# Shaping a nanobody against a YbjN domain protein

The target is a YbjN domain-containing protein from Lachnospiraceae: MFTRKEDRLLKTLNDFYDYVTSQGIDKNAIYEETGEGFAVVSFPERGEKDCIYNIAIVFYENDNDVEIYVRKPIKDFDELTLLRKLNSLNCEYTDVTFLVDENMLTVKSHLLSQGKLENVLIKMVSDVQLAQTEFIKI

The starting binder is a nanobody: QVQLVESGGGLVQAGGSLRLSCAASGISFGSVDAAWYRQDPGKQRALVARISFFGTTYYDDSVKGRFTISRDNAKNTVHLQMNSLKPEDTAVYYCNAFDYDEEQDYWGQGTQVTVSS

This is the structural model for those sequences.
Amino acid sequence: MFTRKEDRLLKTLNDFYDYVTSQGIDKNAIYEETGEGFAVVSFPERGEKDCIYNIAIVFYENDNDVEIYVRKPIKDFDELTLLRKLNSLNCEYTDVTFLVDENMLTVKSHLLSQGKLENVLIKMVSDVQLAQTEFIKI
Amino acid sequence: QVQLVESGGGLVQAGGSLRLSCAASGISFGSVDAAWYRQDPGKQRALVARISFFGTTYYDDSVKGRFTISRDNAKNTVHLQMNSLKPEDTAVYYCNAFDYDEEQDYWGQGTQVTVSS
Repeated sequence: MFTRKEDRLLKTLNDFYDYVTSQGIDKNAIYEETGEGFAVVSFPERGEKDCIYNIAIVFYENDNDVEIYVRKPIKDFDELTLLRKLNSLNCEYTDVTFLVDENMLTVKSHLLSQGKLENVLIKMVSDVQLAQTEFIKI
Repeated sequence: QVQLVESGGGLVQAGGSLRLSCAASGISFGSVDAAWYRQDPGKQRALVARISFFGTTYYDDSVKGRFTISRDNAKNTVHLQMNSLKPEDTAVYYCNAFDYDEEQDYWGQGTQVTVSS
């Protein structure tokens, strides 16, 4: 009698896998990691100039908010120049954070999904497009 | 062993349409990027359209609004709907798959598209 309780706690994650299945996407191409109170799904996406991005979506157990990370490797960069550029981007855009961590350029966002996968996917697409637009300039 | 087999090429009048198909074996389009490239004589292959395994599409500027890439993962096929064809669309078209784990491209043998004026 408790299977429905677990479904409610992870509804948006379950909806994500239902979407994946409905699109014929191979579930094995999506990496999943679980921790206390959250699950992460991640997968690659190729952008312009064949740059490979990693997309990660963090689903929290309360099923109310998610974090979205769009990450691209960077190397051979001047740290001060890069940090000044990222600071400028953070002054320009209010709904995401631009950062570099462990040689990964990142667009990070936090979203109140309200248990609706469509809100997560819309924001994910927006974040991917923003990363492709701004990181190609770096 | 990965195989990609193109079909649907041929001769068509300017303004006409063709639908290219690519069937895969040994690899699943649900786990790789798929694409169509074109090759003109004496030139390198150029990307025409791409669909990522997650479903994101990308088009060369010269074909936007006229060509549509799509995929049917149940049939393990990828398609290129080519509308409003022009003589400059004449080329050999290649199906491509890109495997992220191997960072490896796979290619079909190509299909000729010829657009007469």

The site combines greasy helix residues such as the target's Phe16, Tyr19 and Met124, a loop carrying Ile25 and Asp26, and strands bearing the charged Glu45, Arg46 and Asp50. The nanobody meets it with three loops, CDR1, CDR2 and CDR3. Numbering runs sequentially along each chain, without an antibody scheme.

All structures and binding effects here are computed predictions, and none has been measured. Each candidate adds mutations to the parent, the best nanobody so far.

## The polar contacts of CDR1 and CDR2

What happens with histidine in place of Arg50, which forms a salt bridge with target Asp50, hydrogen-bonds to the backbone of target Gly47 and lies against target Arg46? The model finds this candidate less likely to bind, and the parent stays. His50 keeps only the Arg46 contact. Losing two polar links apparently outweighs any relief from separating two positive charges.

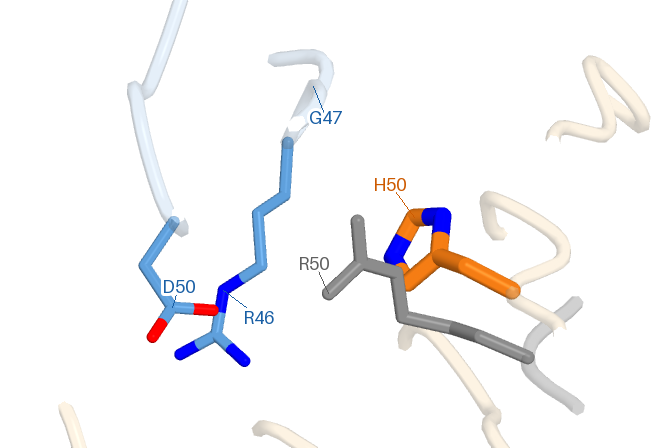
Histidine (orange) in place of Arg50 (gray), with target Arg46, Gly47 and Asp50 in blue. Only one of the repeated predictions is pictured each time, with dashes for its possible hydrogen bonds; the text counts only contacts that most of the models share.

Does lysine in place of Ser31, which rests against target Asp26, make a difference? Binding is predicted to be about as likely as before, so the serine remains. Lysine touches the same aspartate but forms no salt bridge, despite its opposite charge.

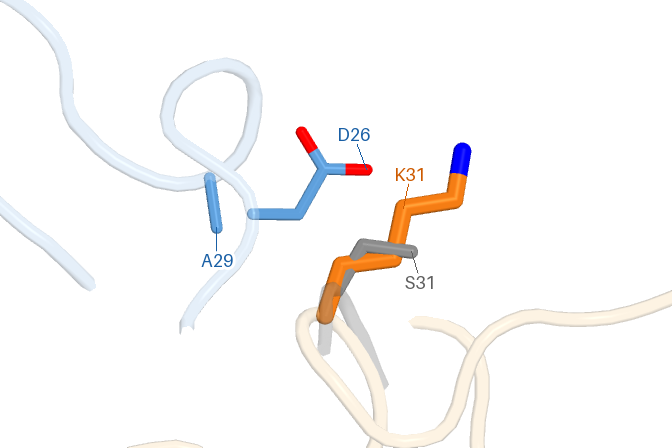
Lysine in place of Ser31, beside target Asp26 and Ala29.

How about serine in place of Thr56, which both touches and hydrogen-bonds to target Glu45? The model sees little change in the chance of binding, and threonine stays. Serine keeps the bond and loses the packing, suggesting that threonine's methyl group adds little here.

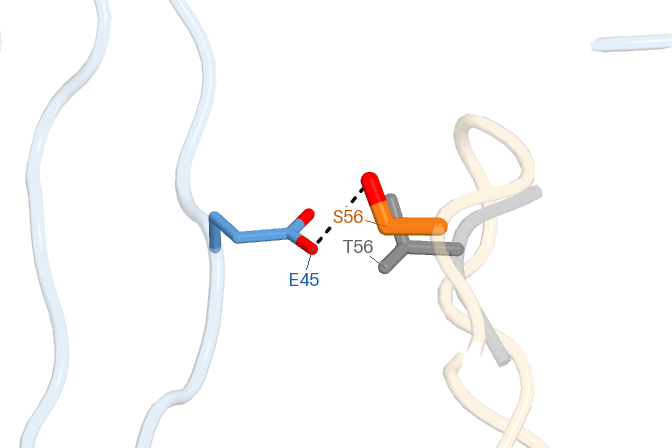
Serine in place of Thr56, beside target Glu45.

What if proline in place of Gly30, whose backbone bonds to that of target Asp26, accompanies histidine in place of Arg50, the partner of target Asp50? By the model, the pair is far less likely to bind, and it is dropped. No reliable binding arrangement emerges. Histidine alone costs less, so proline probably adds damage, as it restricts the backbone and has no amide hydrogen to donate.

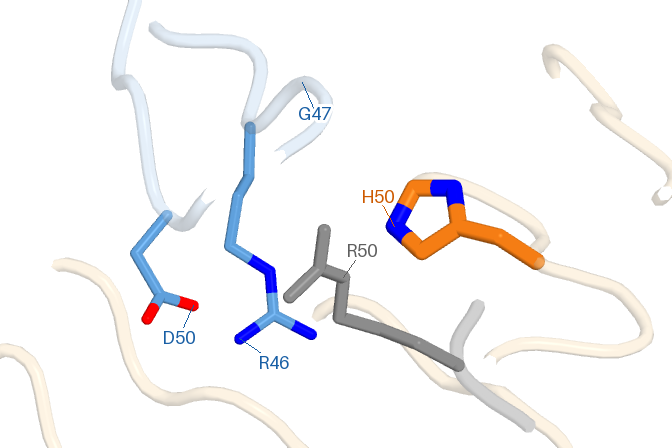
Histidine in place of Arg50, near target Arg46, Gly47 and Asp50.

## Along the target's Glu45 strand

What does lysine do in place of Tyr100, which covers target Pro44, Glu45, Arg46 and Ile52 and bonds to the Arg46 backbone? Predicted binding becomes far less likely, so tyrosine stays. Lysine touches only Pro44. A flexible chain seems a poor substitute for a flat ring, and its charge may be unwelcome beside target Arg46.

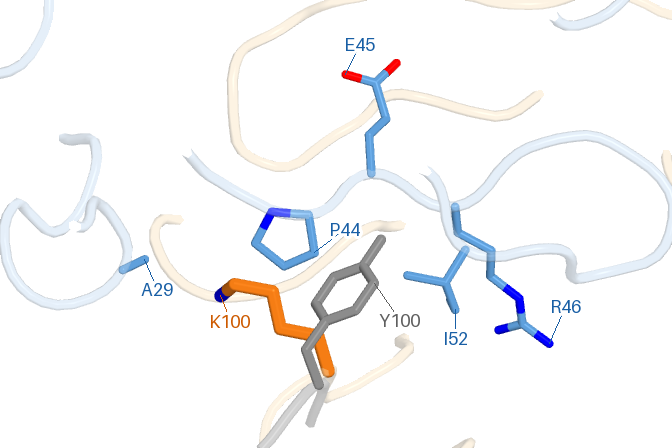
Lysine in place of Tyr100, with target Pro44, Glu45, Arg46 and Ile52.

How does the nanobody fare with alanine in place of Ser31, next to target Asp26, and isoleucine in place of Ser52, which hydrogen-bonds to target Glu45? It is far less likely to bind in the model, and neither mutation is kept. Alanine only grazes the target loop. Isoleucine presses against Glu45, which loses its bonds to nanobody positions 52 and 56. Crowding by the branched side chain is a plausible cause, though the two mutations are not separated.

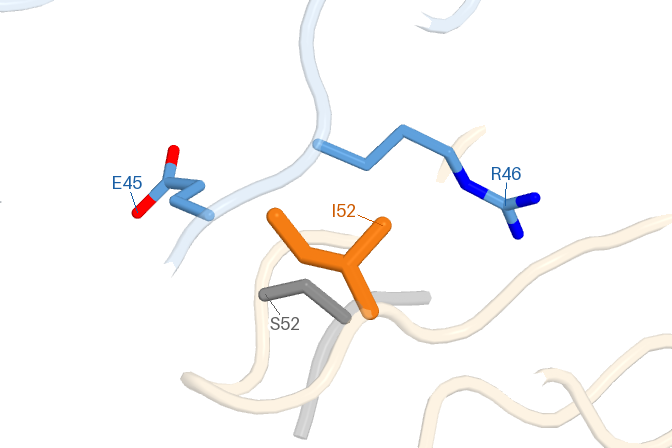
Isoleucine in place of Ser52, near target Glu45 and Arg46.

And tyrosine alone in place of Ser52, that same partner of target Glu45? The model rates binding far less likely, leaving the parent unchanged. It cannot place the nanobody with confidence, but the result suggests there is little room for bulk at this position.

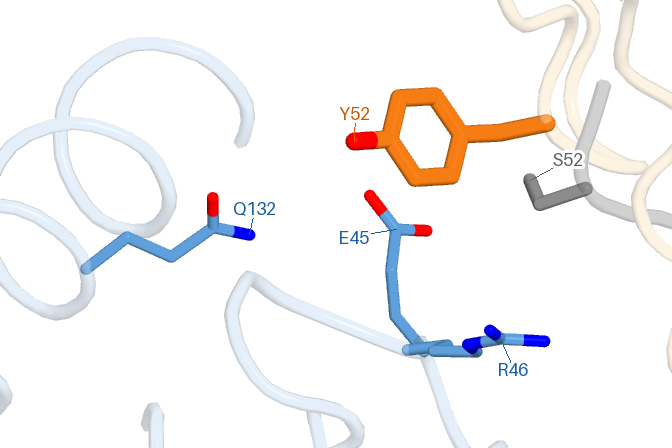
Tyrosine in place of Ser52, with target Glu45, Arg46 and Gln132.

What comes of asparagine in place of Ser31, against target Asp26, with valine in place of Thr56, bonded to target Glu45? The candidate is about as likely to bind, by the model, and is not adopted. Asparagine makes only light contact, while valine touches Glu45 without bonding to it. The threonine hydroxyl appears dispensable in this parent.

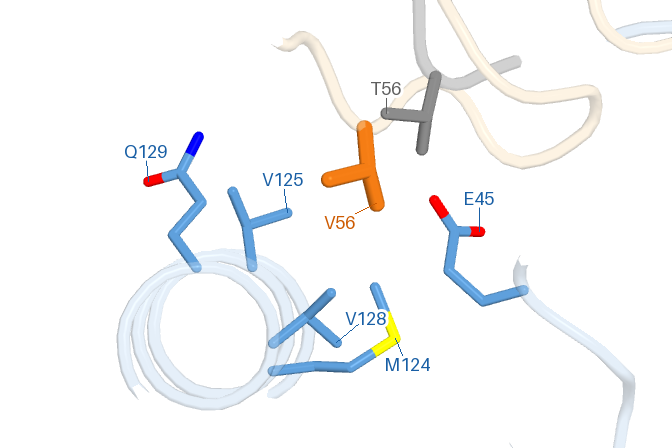
Valine in place of Thr56, with target Glu45, Val125 and Val128.

What about glycine in place of Ser52, bonded to target Glu45, plus leucine in place of Phe54, which nestles among target Phe16, Tyr19, Ile25, Phe43 and Met124? The computed chance of binding falls, and the parent stands. Glycine hardly reaches Glu45. Leucine gains a backbone hydrogen bond with Tyr19 but no longer packs against it or Ile25. It may fill this pocket less well, although either mutation could contribute.

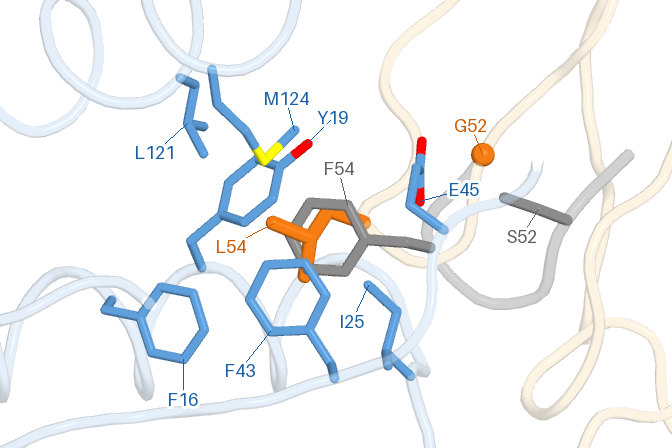
Leucine in place of Phe54 and glycine in place of Ser52, with target Phe16, Tyr19, Ile25, Phe43, Glu45 and Met124.

What follows from leucine in place of Tyr58, which has no consistent target contact, and histidine in place of Tyr100, the ring over target Pro44 to Arg46? This candidate is more likely to bind, by the model, and becomes the parent. Leu58 reaches target Gly47 and Glu48. His100 loses the backbone bond but keeps all four of tyrosine's packing partners. Added contact and a preserved ring could explain the gain, which cannot be assigned to either mutation alone.

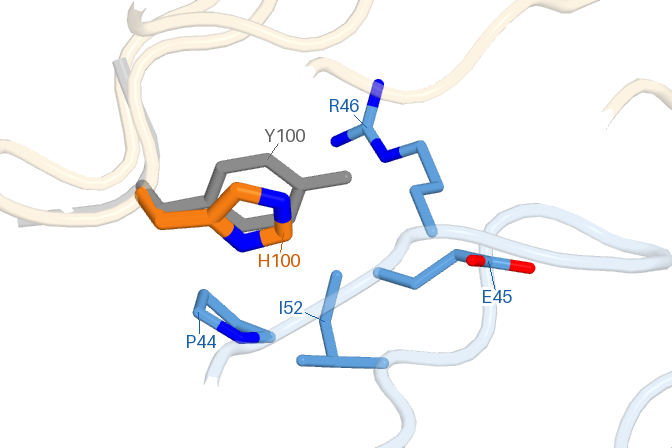
Histidine in place of Tyr100, with target Pro44, Glu45, Arg46 and Ile52.

In this parent, what does glycine alone do in place of Ser52, which now touches target Glu45 as well as bonding to it? The model makes binding more likely, and glycine is carried forward. Contact with Glu45 at this position nearly vanishes, but nanobody Thr56 reaches target Val125, and Thr57 gains a backbone hydrogen bond with target Gln129. Removing the side chain may let CDR2 settle against that helix. The result also points to Leu54 as the earlier liability, though the parents differ.

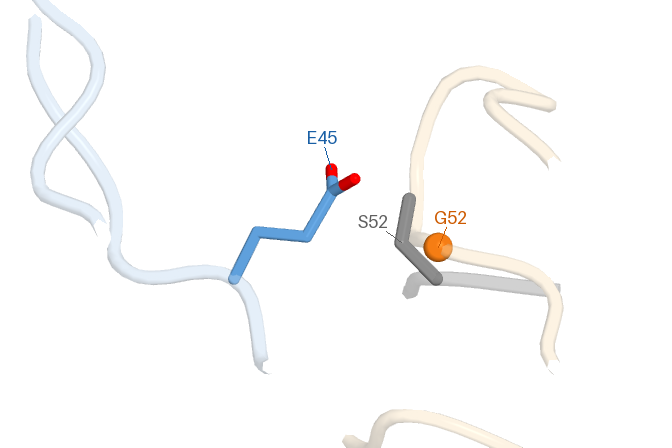
Glycine in place of Ser52, beside target Glu45.

## The Asp26 loop and the neighboring pocket

What is the effect of aspartate in place of Gly30, backbone partner of target Asp26, with glutamine in place of Asp105, which now forms a salt bridge with target Arg46? Binding is far less likely in the prediction, and both are discarded. The model finds no dependable pose. Repulsion from Asp26, reduced backbone freedom and loss of the salt bridge are all possible causes.

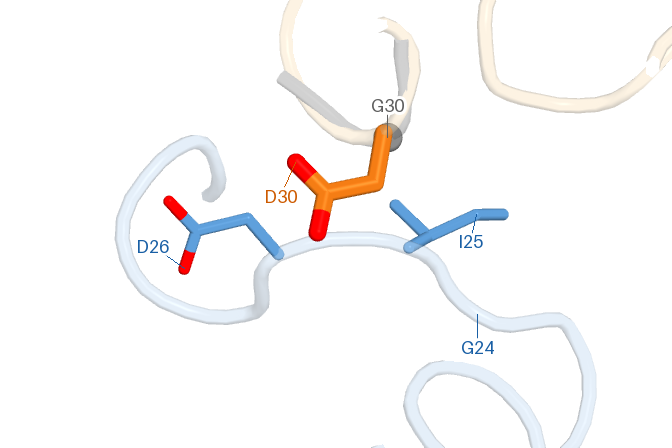
Aspartate in place of Gly30, with target Gly24, Ile25 and Asp26.

How about alanine in place of Ser31, against target Asp26, and leucine in place of Phe53, which lies on target Ala29 and Phe43? The pair is predicted to be more likely to bind and forms the new parent. Ala31 still touches Asp26, Leu53 shifts to target Ile25, and the nanobody's framework Tyr37 gains a hydrogen bond to target Asp50. A smaller greasy residue may seat the nanobody better, but the gain belongs to the two mutations together.

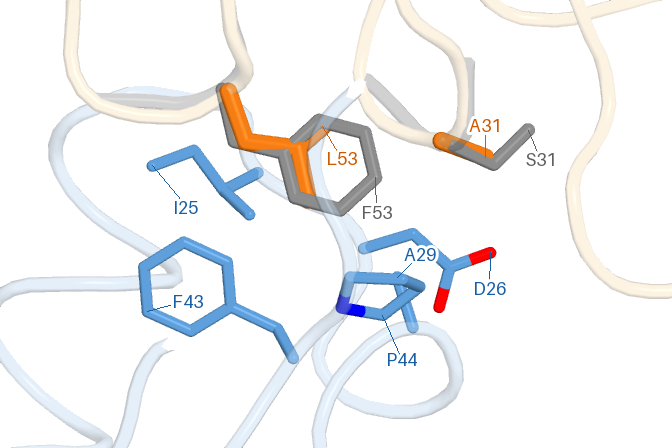
Leucine in place of Phe53 and alanine in place of Ser31, with target Ile25, Asp26, Ala29 and Phe43.

What happens with tyrosine in place of Phe54, whose pocket now includes target Val20 and Ile30, and asparagine in place of His100, which covers target Pro44 to Arg46 and Ile52? The model judges binding far less likely, so the parent holds. Tyr54 loses Val20 and Ile30, and Asn100 retains only Pro44. A hydroxyl in a greasy pocket and a missing ring over the strand could both hurt.

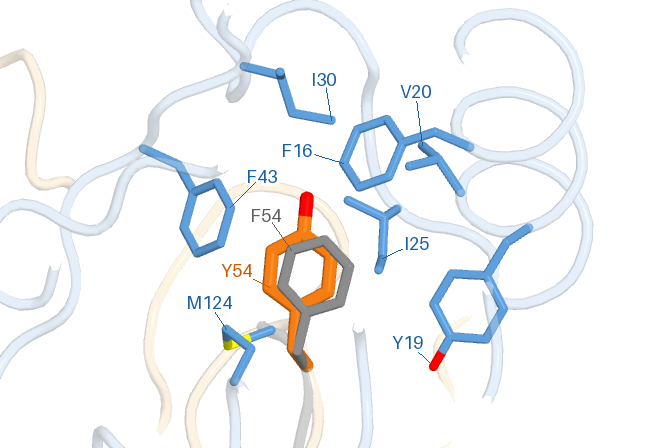
Tyrosine in place of Phe54, among target Phe16, Tyr19, Val20, Ile25, Ile30, Phe43 and Met124.

## Around the target's Arg46

Does anything change with glycine in place of Ala31, against target Asp26, and tryptophan in place of Phe98, against target Arg46? The modelled likelihood of binding is roughly level, and the parent is retained. Glycine just brushes the target loop. Tryptophan touches Arg46, while nanobody His100 loses contact with it and with target Glu45, so the larger ring seems to offer no net benefit.

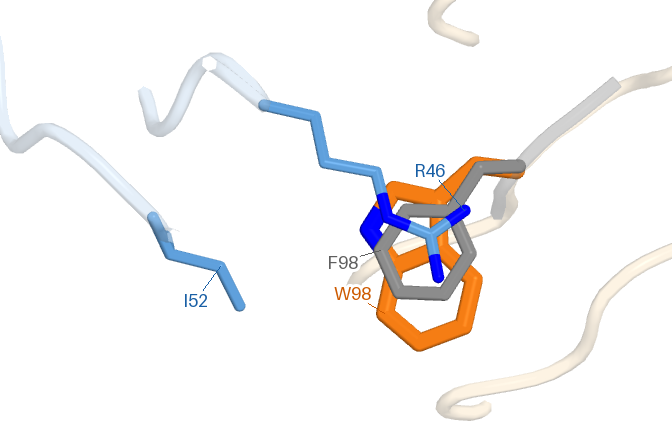
Tryptophan in place of Phe98, with target Arg46 and Ile52.

What about proline in place of Asn96, which grazes target Arg46, and glutamate in place of Asp105, which forms a salt bridge with it? By the model this candidate is far less likely to bind, and it is set aside. Neither new residue holds a steady contact with the target. The bridge is lost although the charge is preserved, perhaps because glutamate's length misplaces it or proline distorts the base of CDR3.

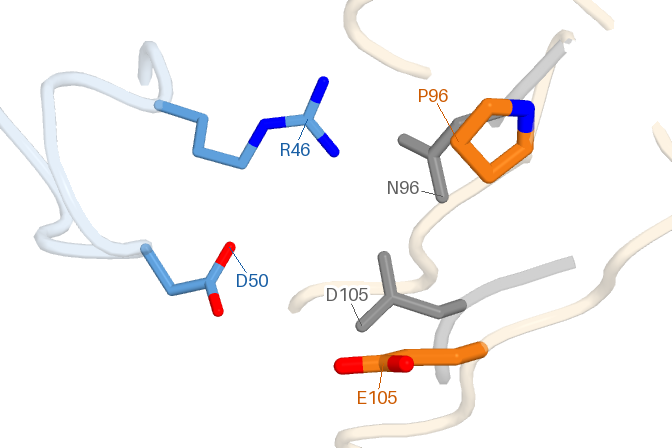
Glutamate in place of Asp105 and proline in place of Asn96, with target Arg46 and Asp50.

What results from lysine in place of Arg50, linked to target Gly47 and Asp50, with asparagine in place of Phe54, the ring in the target's greasy pocket? The predicted chance of binding drops sharply, and the parent stays. There is no trustworthy pose to inspect. Small, polar asparagine is presumably ill suited to the pocket, and lysine may not reproduce arginine's bonds.

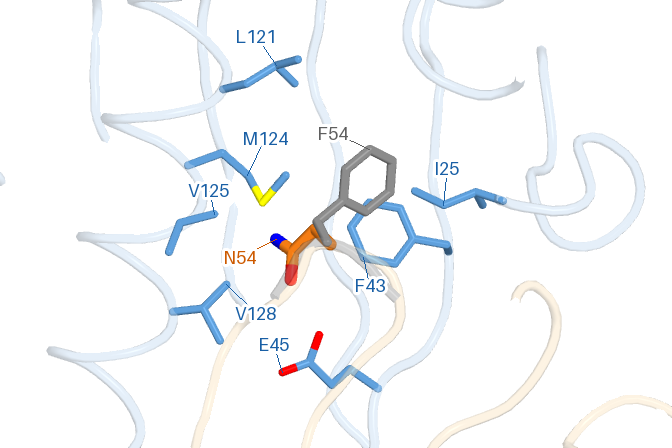
Asparagine in place of Phe54, laid onto the parent's pose, with target Ile25, Phe43 and Met124.

## What this target wants

The best design carries Ala31, Gly52, Leu53, Leu58 and His100, and its sequence is: QVQLVESGGGLVQAGGSLRLSCAASGISFGAVDAAWYRQDPGKQRALVARIGLFGTTLYDDSVKGRFTISRDNAKNTVHLQMNSLKPEDTAVYYCNAFDHDEEQDYWGQGTQVTVSS

By the model, it is far more likely to bind than the starting nanobody, and its interface is predicted with confidence.

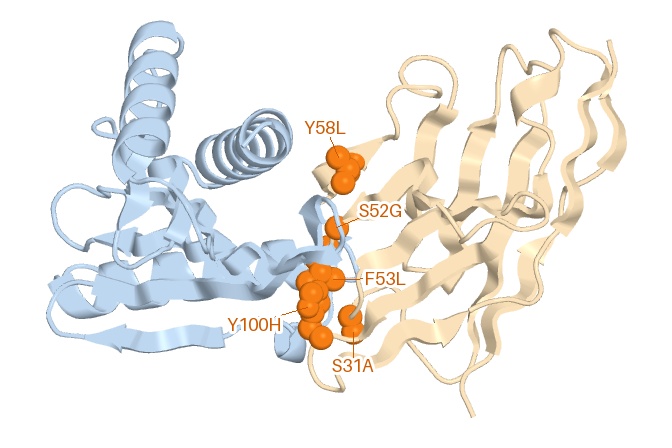
The final complex, with the target pale blue, the nanobody pale orange and side chains that differ from the start as orange spheres.

The predictions favor phenylalanine at nanobody position 54, filling the pocket around target Phe16, Phe43 and Met124, and a flat ring at 100, histidine or tyrosine, across target Pro44 to Arg46. They also favor keeping two salt bridges, from Arg50 to target Asp50 and from Asp105 to target Arg46, along with Gly30 for its backbone bond to target Asp26.

Within CDR2, the model prefers glycine at 52. Leucines at 53 and 58 also suit it, though each arrives with a second mutation. Positions 31, 56 and 98 appear more tolerant.

The predictions argue against bulk at 52, histidine at 50 and lysine at 100. On the less direct evidence of paired mutations, they also discourage smaller or more polar residues at 54, replacing Gly30 or Asp105, and proline at 96.